Designing a minibinder for a DUF7344 domain-containing protein from Halobacteria

Target sequence: MKELQKISLSLNDSFEALSNSRRRRVILLISRSKEPIPASDLAREIAANENQIDPNQVTGKQRSRVYIALIQSHLGLLDGLGVVEFDERAKLVAETDNTQPLANYIELLRRNCNVERGGT

Starting binder sequence: SNMNLDYATGLYAVLLAVVPGYPKDLTEDDWRDLESIARDIMRIASGKEGLTPEELKARAKEILDRLERIQRRAMRRERRRLRRAGLIPR

Backbone model:
Amino acid sequence: MKELQKISLSLNDSFEALSNSRRRRVILLISRSKEPIPASDLAREIAANENQIDPNQVTGKQRSRVYIALIQSHLGLLDGLGVVEFDERAKLVAETDNTQPLANYIELLRRNCNVERGGT
Amino acid sequence: SNMNLDYATGLYAVLLAVVPGYPKDLTEDDWRDLESIARDIMRIASGKEGLTPEELKARAKEILDRLERIQRRAMRRERRRLRRAGLIPR
Repeated sequence: MKELQKISLSLNDSFEALSNSRRRRVILLISRSKEPIPASDLAREIAANENQIDPNQVTGKQRSRVYIALIQSHLGLLDGLGVVEFDERAKLVAETDNTQPLANYIELLRRNCNVERGGT
Repeated sequence: SNMNLDYATGLYAVLLAVVPGYPKDLTEDDWRDLESIARDIMRIASGKEGLTPEELKARAKEILDRLERIQRRAMRRERRRLRRAGLIPR
């Protein structure tokens, strides 16, 4: 029987990771990937979600705004918390042992509170 | 950006981590506390209190401290229960 995986993060660190819609989306996207994801691809997916359009329709300006926020703020924060691994040189983002448990909390929230309407 | 909604969402996700983590080890008083906390989170989400960013951060800290206390109590009860059942060492 597979036991529910508890995370090692404190409630405060979990809150910090989860208190922003773009960070929640990063966690979900990384949790669903077997491979590291380029920050530019994360930015396109997030921009598509925020503008309610297909990723193919995301403009360079829409993607660039998100990309800048990811590079300057969110990815460093998530890396520092151990939620993702961010290779700053390669601009690649990979999962850690904490990624999937936090993604599960986001999914539980979506099922119980319909929070996806306001963000991830 | 909607800081109130983001903070409320993060707080509620953390609240949900406490509930499914210790289903057998929350008391009726814990459930009442959790319900009160959920109402406080919804008030934050509404934005009606007009909190500054600093006030919102302080309010979130208060809520996180309350959740942490509930979690710690539930964890102690879980450990006692598992020890009595012989499932973990003393």

All structures here were computed, and the effect of each change was inferred from those predictions rather than measured.

Round 1. The change Y12L replaced a tyrosine in the binder's first helix that rested against target Leu109 and Cys113. As modeled, it appeared to impair binding, and the starting design remained the reference. Leucine kept Leu109 but missed Cys113, while binder Thr9 lost target Leu109 and binder Leu16 lost target Leu108. The shorter side chain probably covered this surface less well than the ring.

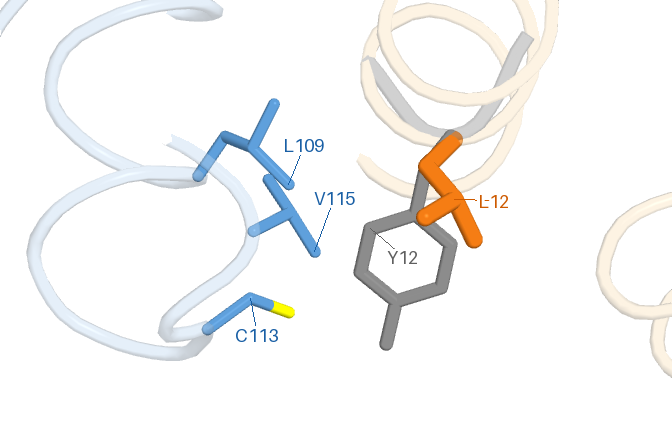
Y12L beside target Leu109, Cys113 and Val115, with the old side chain gray, the new one orange and target residues blue, as in all close-ups. Each close-up shows one of several predicted models, with close polar atoms joined by dashes; the text goes by what most predictions agree on, which may be fewer bonds.

Round 2. Binder Ala60, in the third helix, lay against target Phe15 and was enlarged by A60F. My guess from the prediction was that this weakened binding greatly, so it was dropped. The variant could not be placed on the target with confidence. A likely explanation is that the space beside Phe15 could take a methyl group but not a second ring.

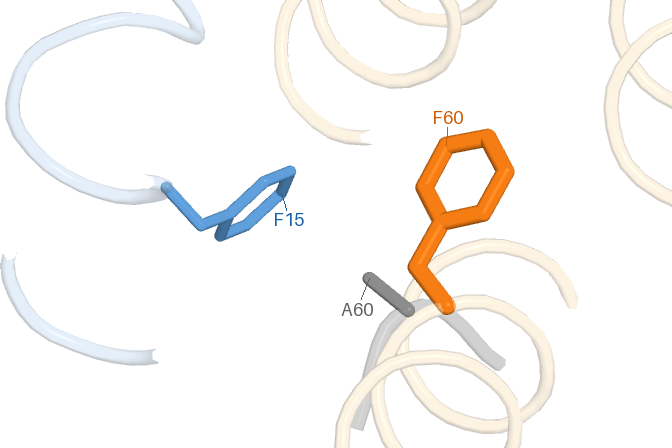
A60F with target Phe15.

Round 3. A13L lengthened a first-helix alanine that only grazed target Leu18, Tyr105 and Leu109. It rendered the binder far more potent in predicted binding, and the variant became the reference. Leucine packed against all three residues and also reached target Ile106. It seems to have filled a hydrophobic pocket that alanine had left mostly empty. Burying that surface apparently outweighed the losses nearby, where binder Thr9 let go of target Leu109 and Val115, and binder Leu16 of target Leu108.

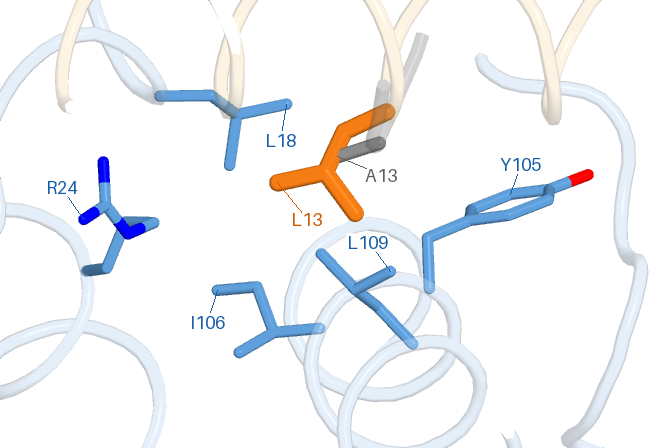
A13L among target Leu18, Arg24, Tyr105, Ile106 and Leu109.

Round 4. Binder Thr9, in the first helix, now leaned only on target Arg24, and T9I exchanged its hydroxyl for more hydrocarbon. The modeled change appeared to leave binding about the same and was not kept. Isoleucine also packed on Arg24, and farther along, the backbone of binder Gly21 gained a hydrogen bond to target Lys6. Either branched side chain could apparently lie against the arginine, with the extra carbon finding no new partner.

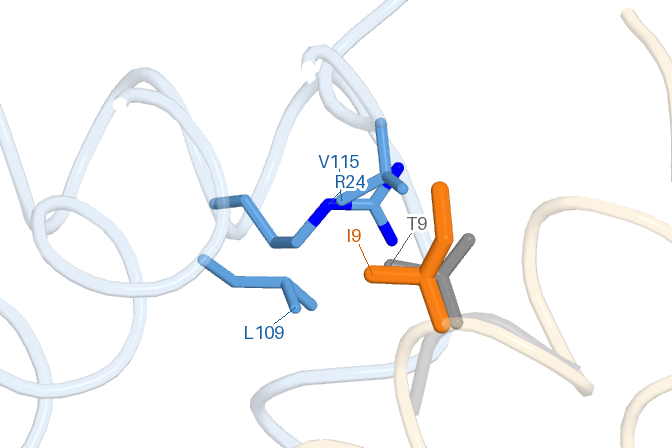
T9I near target Arg24, Leu109 and Val115.

Round 5. G10A added a methyl group where the binder's first helix passed target Phe15, Leu18 and Ser19 with only faint contact. My reading of the prediction was that it weakened binding, and glycine stayed. Alanine packed against all three residues, but added contact need not mean a better fit. Glycine lets helices approach closely, and even a methyl group may have crowded this spot.

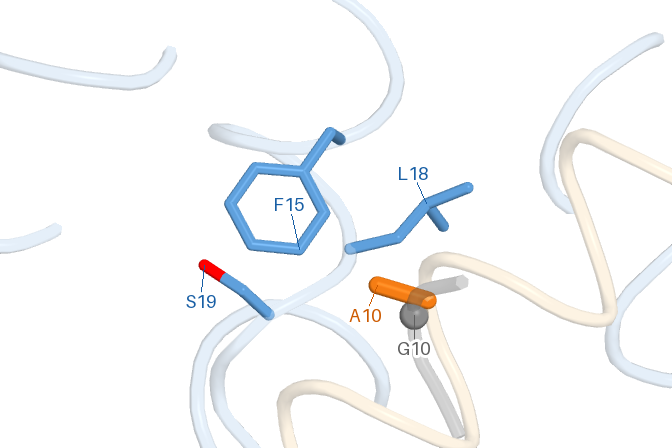
G10A facing target Phe15, Leu18 and Ser19.

Round 6. L64A trimmed a leucine in the binder's third helix that packed on target Phe15. It made the binder much less potent in the prediction and was discarded. Alanine still touched Phe15, and binder Asp65 gained a hydrogen bond to target Asn12, but binder Val18 lost target Leu11. The smaller side chain probably left a gap in the hydrophobic packing that a new polar bond could not make up for.

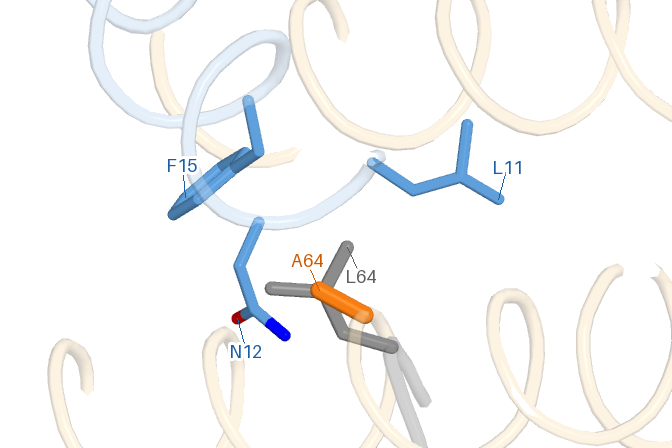
L64A with target Leu11, Asn12 and Phe15.

Round 7. The change D6L removed a first-helix aspartate that packed on target Ser19 and Asn20, hydrogen-bonded to the backbone of Ser21 and formed a salt bridge with Arg24. In the model it appeared to impair binding severely, so aspartate was retained. No reliable bound arrangement emerged. Leucine is similar in size but has no charge and cannot hydrogen-bond through its side chain, which suggests that the carboxylate had anchored this end of the helix.

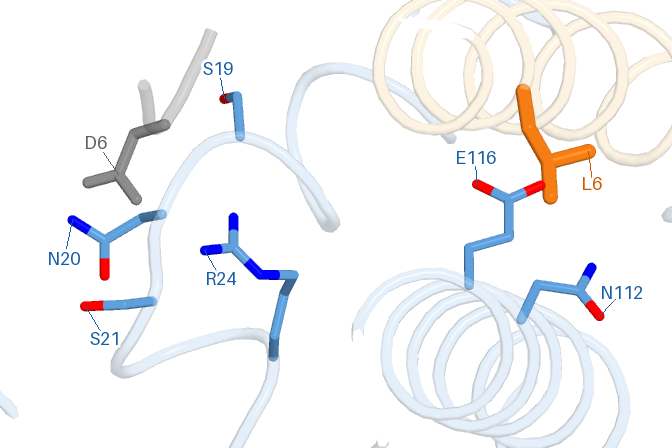
D6L laid onto the earlier design's pose, with target Ser19, Asn20, Ser21, Arg24, Asn112 and Glu116.

Round 8. Binder Leu67, in the third helix, just brushed target Leu11 before L67F put a ring in its place. Going by the prediction, my guess was that this weakened binding, and the reference stood. Phenylalanine did pack on target Leu11, but binder Gln71 lost its hold on the same residue. The ring may have displaced a neighbor one turn away, though this exchange of contacts does not fully explain the decline.

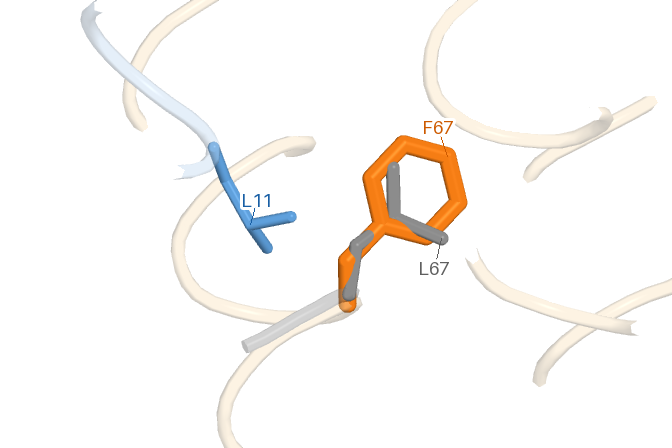
L67F next to target Leu11.

Round 9. A17G removed a methyl group in the binder's first helix that sat against target Ile7 and Tyr105. It rendered the binder neither clearly more nor less potent in the prediction, and alanine was kept. Glycine lost Ile7 and made only glancing contact with Tyr105. These small contacts evidently contributed little, a reminder that a residue can touch the target without carrying the interface.

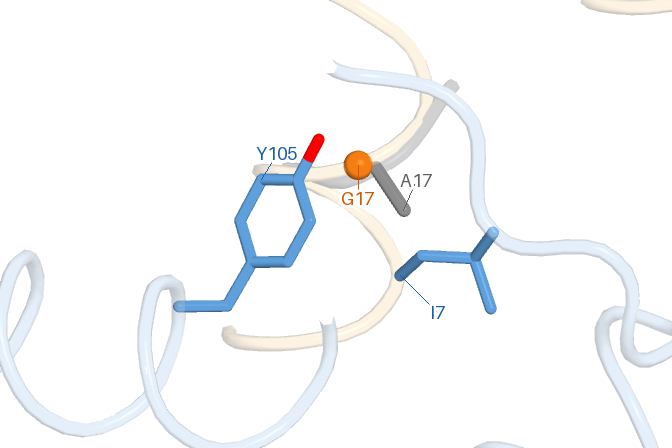
A17G with target Ile7 and Tyr105.

Round 10. L13F enlarged binder Leu13, which sat among target Leu18, Tyr105, Ile106 and Leu109. The modeled change appeared to impair binding heavily and was rejected. Phenylalanine touched the same four residues, while binder Tyr7 lost target Ser19. The pocket probably had a size limit: alanine underfilled it, whereas a broad, rigid ring may have pushed the helix out of its seat.

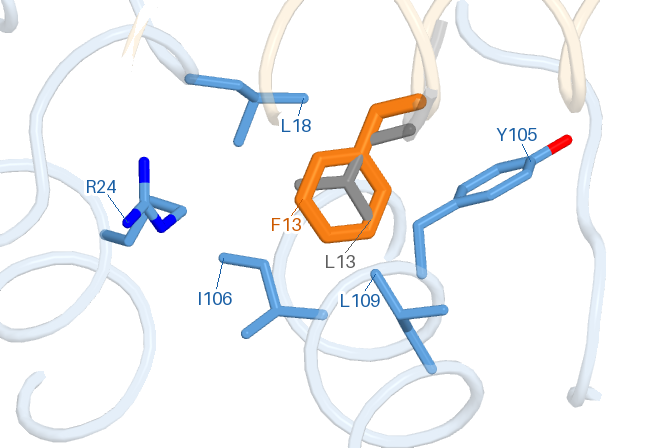
L13F among target Leu18, Arg24, Tyr105, Ile106 and Leu109.

Round 11. L64F put an aromatic side chain where binder Leu64 met target Phe15. I took the prediction to mean much weaker binding, and leucine stayed. The ring contacted target Leu11 and Asn12 instead of Phe15, and binder Tyr7 lost target Ser19. Since alanine had also fared badly here, the site seemed to need a side chain of intermediate size, enough to fill the space without disturbing its surroundings.

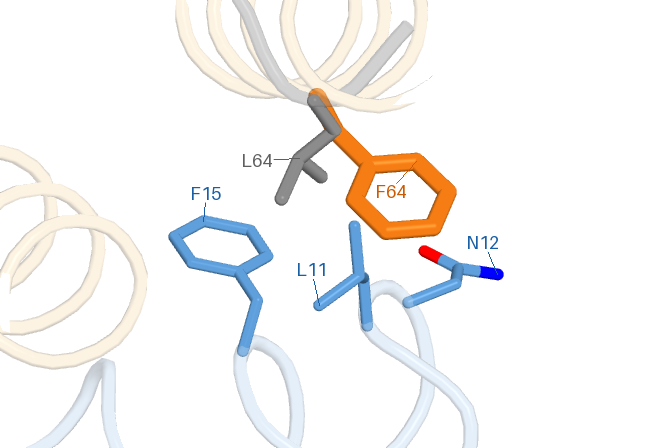
L64F with target Leu11, Asn12 and Phe15.

Round 12. L13I swapped binder Leu13 for its isomer, in the pocket lined by target Leu18, Tyr105, Ile106 and Leu109. It left the binder about equally potent in predicted binding, so the reference kept leucine. Isoleucine reached all four residues, and binder Leu16 regained target Leu108. Taken with alanine and phenylalanine, this suggested that the pocket favored a medium-sized aliphatic group and cared little about where it branched.

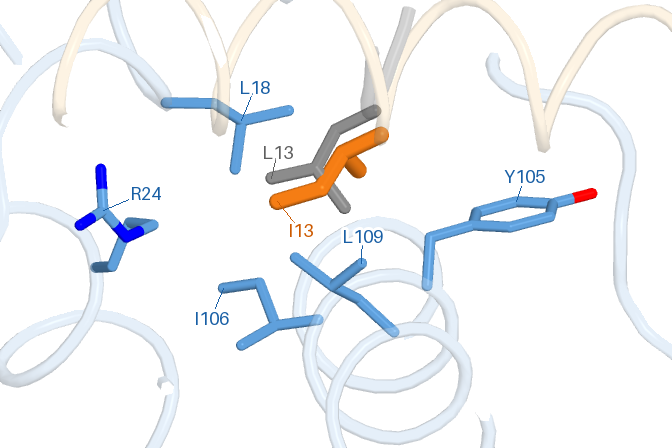
L13I among target Leu18, Arg24, Tyr105, Ile106 and Leu109.

Round 13. Binder Gly21, at the end of the first helix, scarcely met target Lys6, and G21D placed a negative charge there. As modeled, binding appeared essentially unaffected, and the change was not carried forward. Aspartate packed against Lys6 without forming a salt bridge. Opposite charges may gain little from mere proximity, especially if water can surround both.

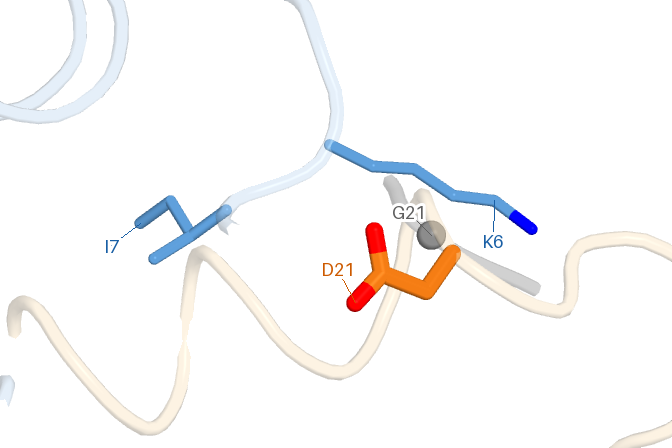
G21D near target Lys6 and Ile7.

Round 14. L16E introduced a charge at a first-helix leucine that lay against target Tyr105. My guess from the computed result was that it weakened binding drastically, and it was set aside. The prediction gave no trustworthy placement of the binder. A carboxylate is costly to remove from water, and it probably could not stand in for leucine against the aromatic ring.

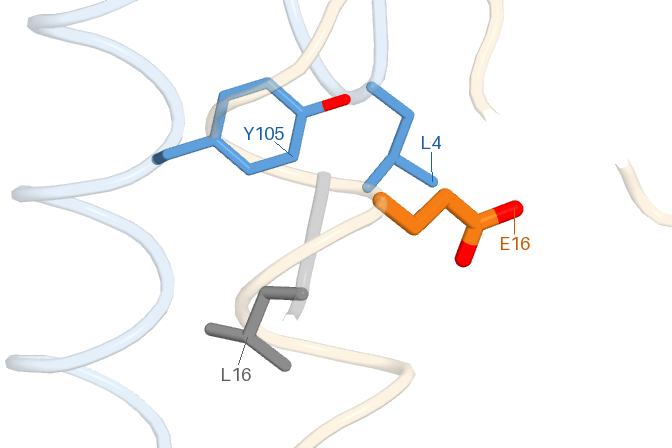
L16E laid onto the earlier design's pose, with target Leu4 and Tyr105.

Round 15. Binder Tyr7, in the first helix, touched target Phe15 and Ser19, and Y7H gave it a smaller, more polar ring. This rendered the binder far less potent in the prediction, so tyrosine remained. Histidine kept Phe15 but lost Ser19, and the binder shifted on the target. Tyrosine's longer reach and larger hydrophobic face may have helped fix the binder's orientation.

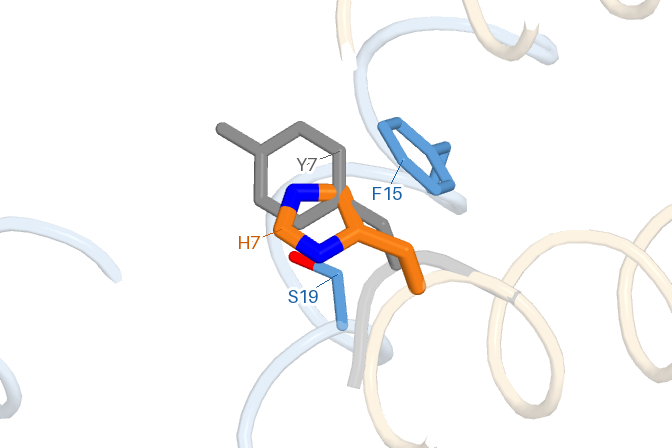
Y7H with target Phe15 and Ser19.

Round 16. P20K replaced a proline near the end of the binder's first helix that packed on target Leu4. The modeled change appeared to enhance binding, and this variant became the reference. Lysine packed on target Tyr105 instead, while target Lys6 gained a hydrogen bond from the backbone of binder Gly21 and a contact with binder Tyr22. Lysine's long hydrocarbon stem can lie along a ring, and removing proline may also have freed the backbone. The Gly21 bond was probably not the whole reason, since it had appeared with T9I without a clear benefit.

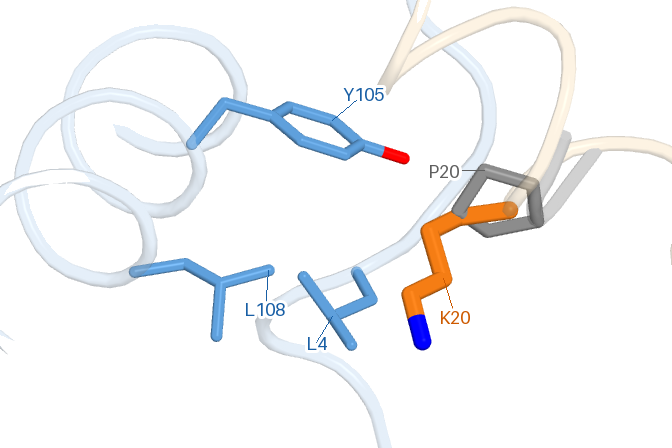
P20K near target Leu4, Tyr105 and Leu108.

Round 17. A60S added a hydroxyl to binder Ala60, which still lay against target Phe15. I read the prediction as leaving binding roughly unchanged, and alanine was retained. Serine maintained the Phe15 contact, although binder Tyr7 lost target Ser19. Set beside the phenylalanine variant, this suggested that small size mattered more here than strict hydrophobicity.

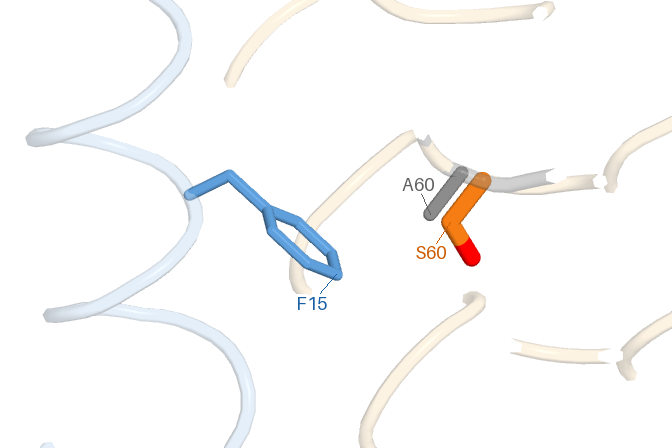
A60S with target Phe15.

Round 18. L64F was tried again, now alongside Lys20, at the binder leucine that packed on target Phe15. It rendered the binder much less potent in predicted binding and was not adopted. This time the ring touched target Phe15 as well as Leu11 and Asn12, but binder Tyr7, Val14 and Ala17 lost target Ser19, Ser14 and Ile7, respectively. Those losses all lay along the first helix, suggesting that extra bulk on the third had pried it away from the target.

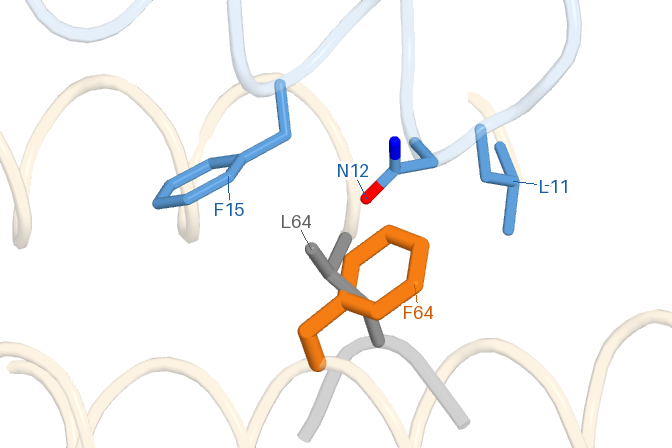
L64F in the Lys20 design, with target Leu11, Asn12 and Phe15.

The best design overall came from round 16 and carried A13L and P20K. It was predicted to bind far better than the starting design, through a confidently modeled interface.

Final binder sequence: SNMNLDYATGLYLVLLAVVKGYPKDLTEDDWRDLESIARDIMRIASGKEGLTPEELKARAKEILDRLERIQRRAMRRERRRLRRAGLIPR

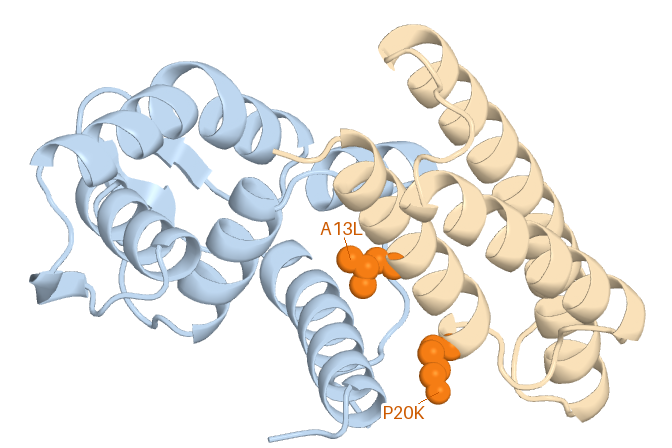
The whole final complex, with the target pale blue, the binder pale orange and the side chains that differ from the start as orange spheres.

The predictions favored a binder whose first helix carried most of the interface. Position 13 needed a medium aliphatic side chain, leucine or isoleucine, for the pocket of target Leu18, Tyr105, Ile106 and Leu109. Aspartate at binder position 6 suited the polar site formed by target Ser19 to Ser21 and Arg24. Beside target Tyr105, leucine was preferred to glutamate at binder position 16, and lysine to proline at 20. Tyrosine was favored at binder position 12, beside target Leu109.

Around target Phe15, the predictions called for a close match in size: tyrosine at binder position 7, glycine at 10, alanine or serine at 60, and leucine at 64. Binder positions 9, 17 and 21 tolerated the changes tried. The things to avoid were phenylalanine at 13, 60, 64 or 67, any side chain at 10, smaller residues at 7, 12 or 64, a negative charge at 16, and loss of the carboxylate at 6. Against this target, the models rewarded filling available hydrophobic space and tended to penalize added bulk where the fit was already close.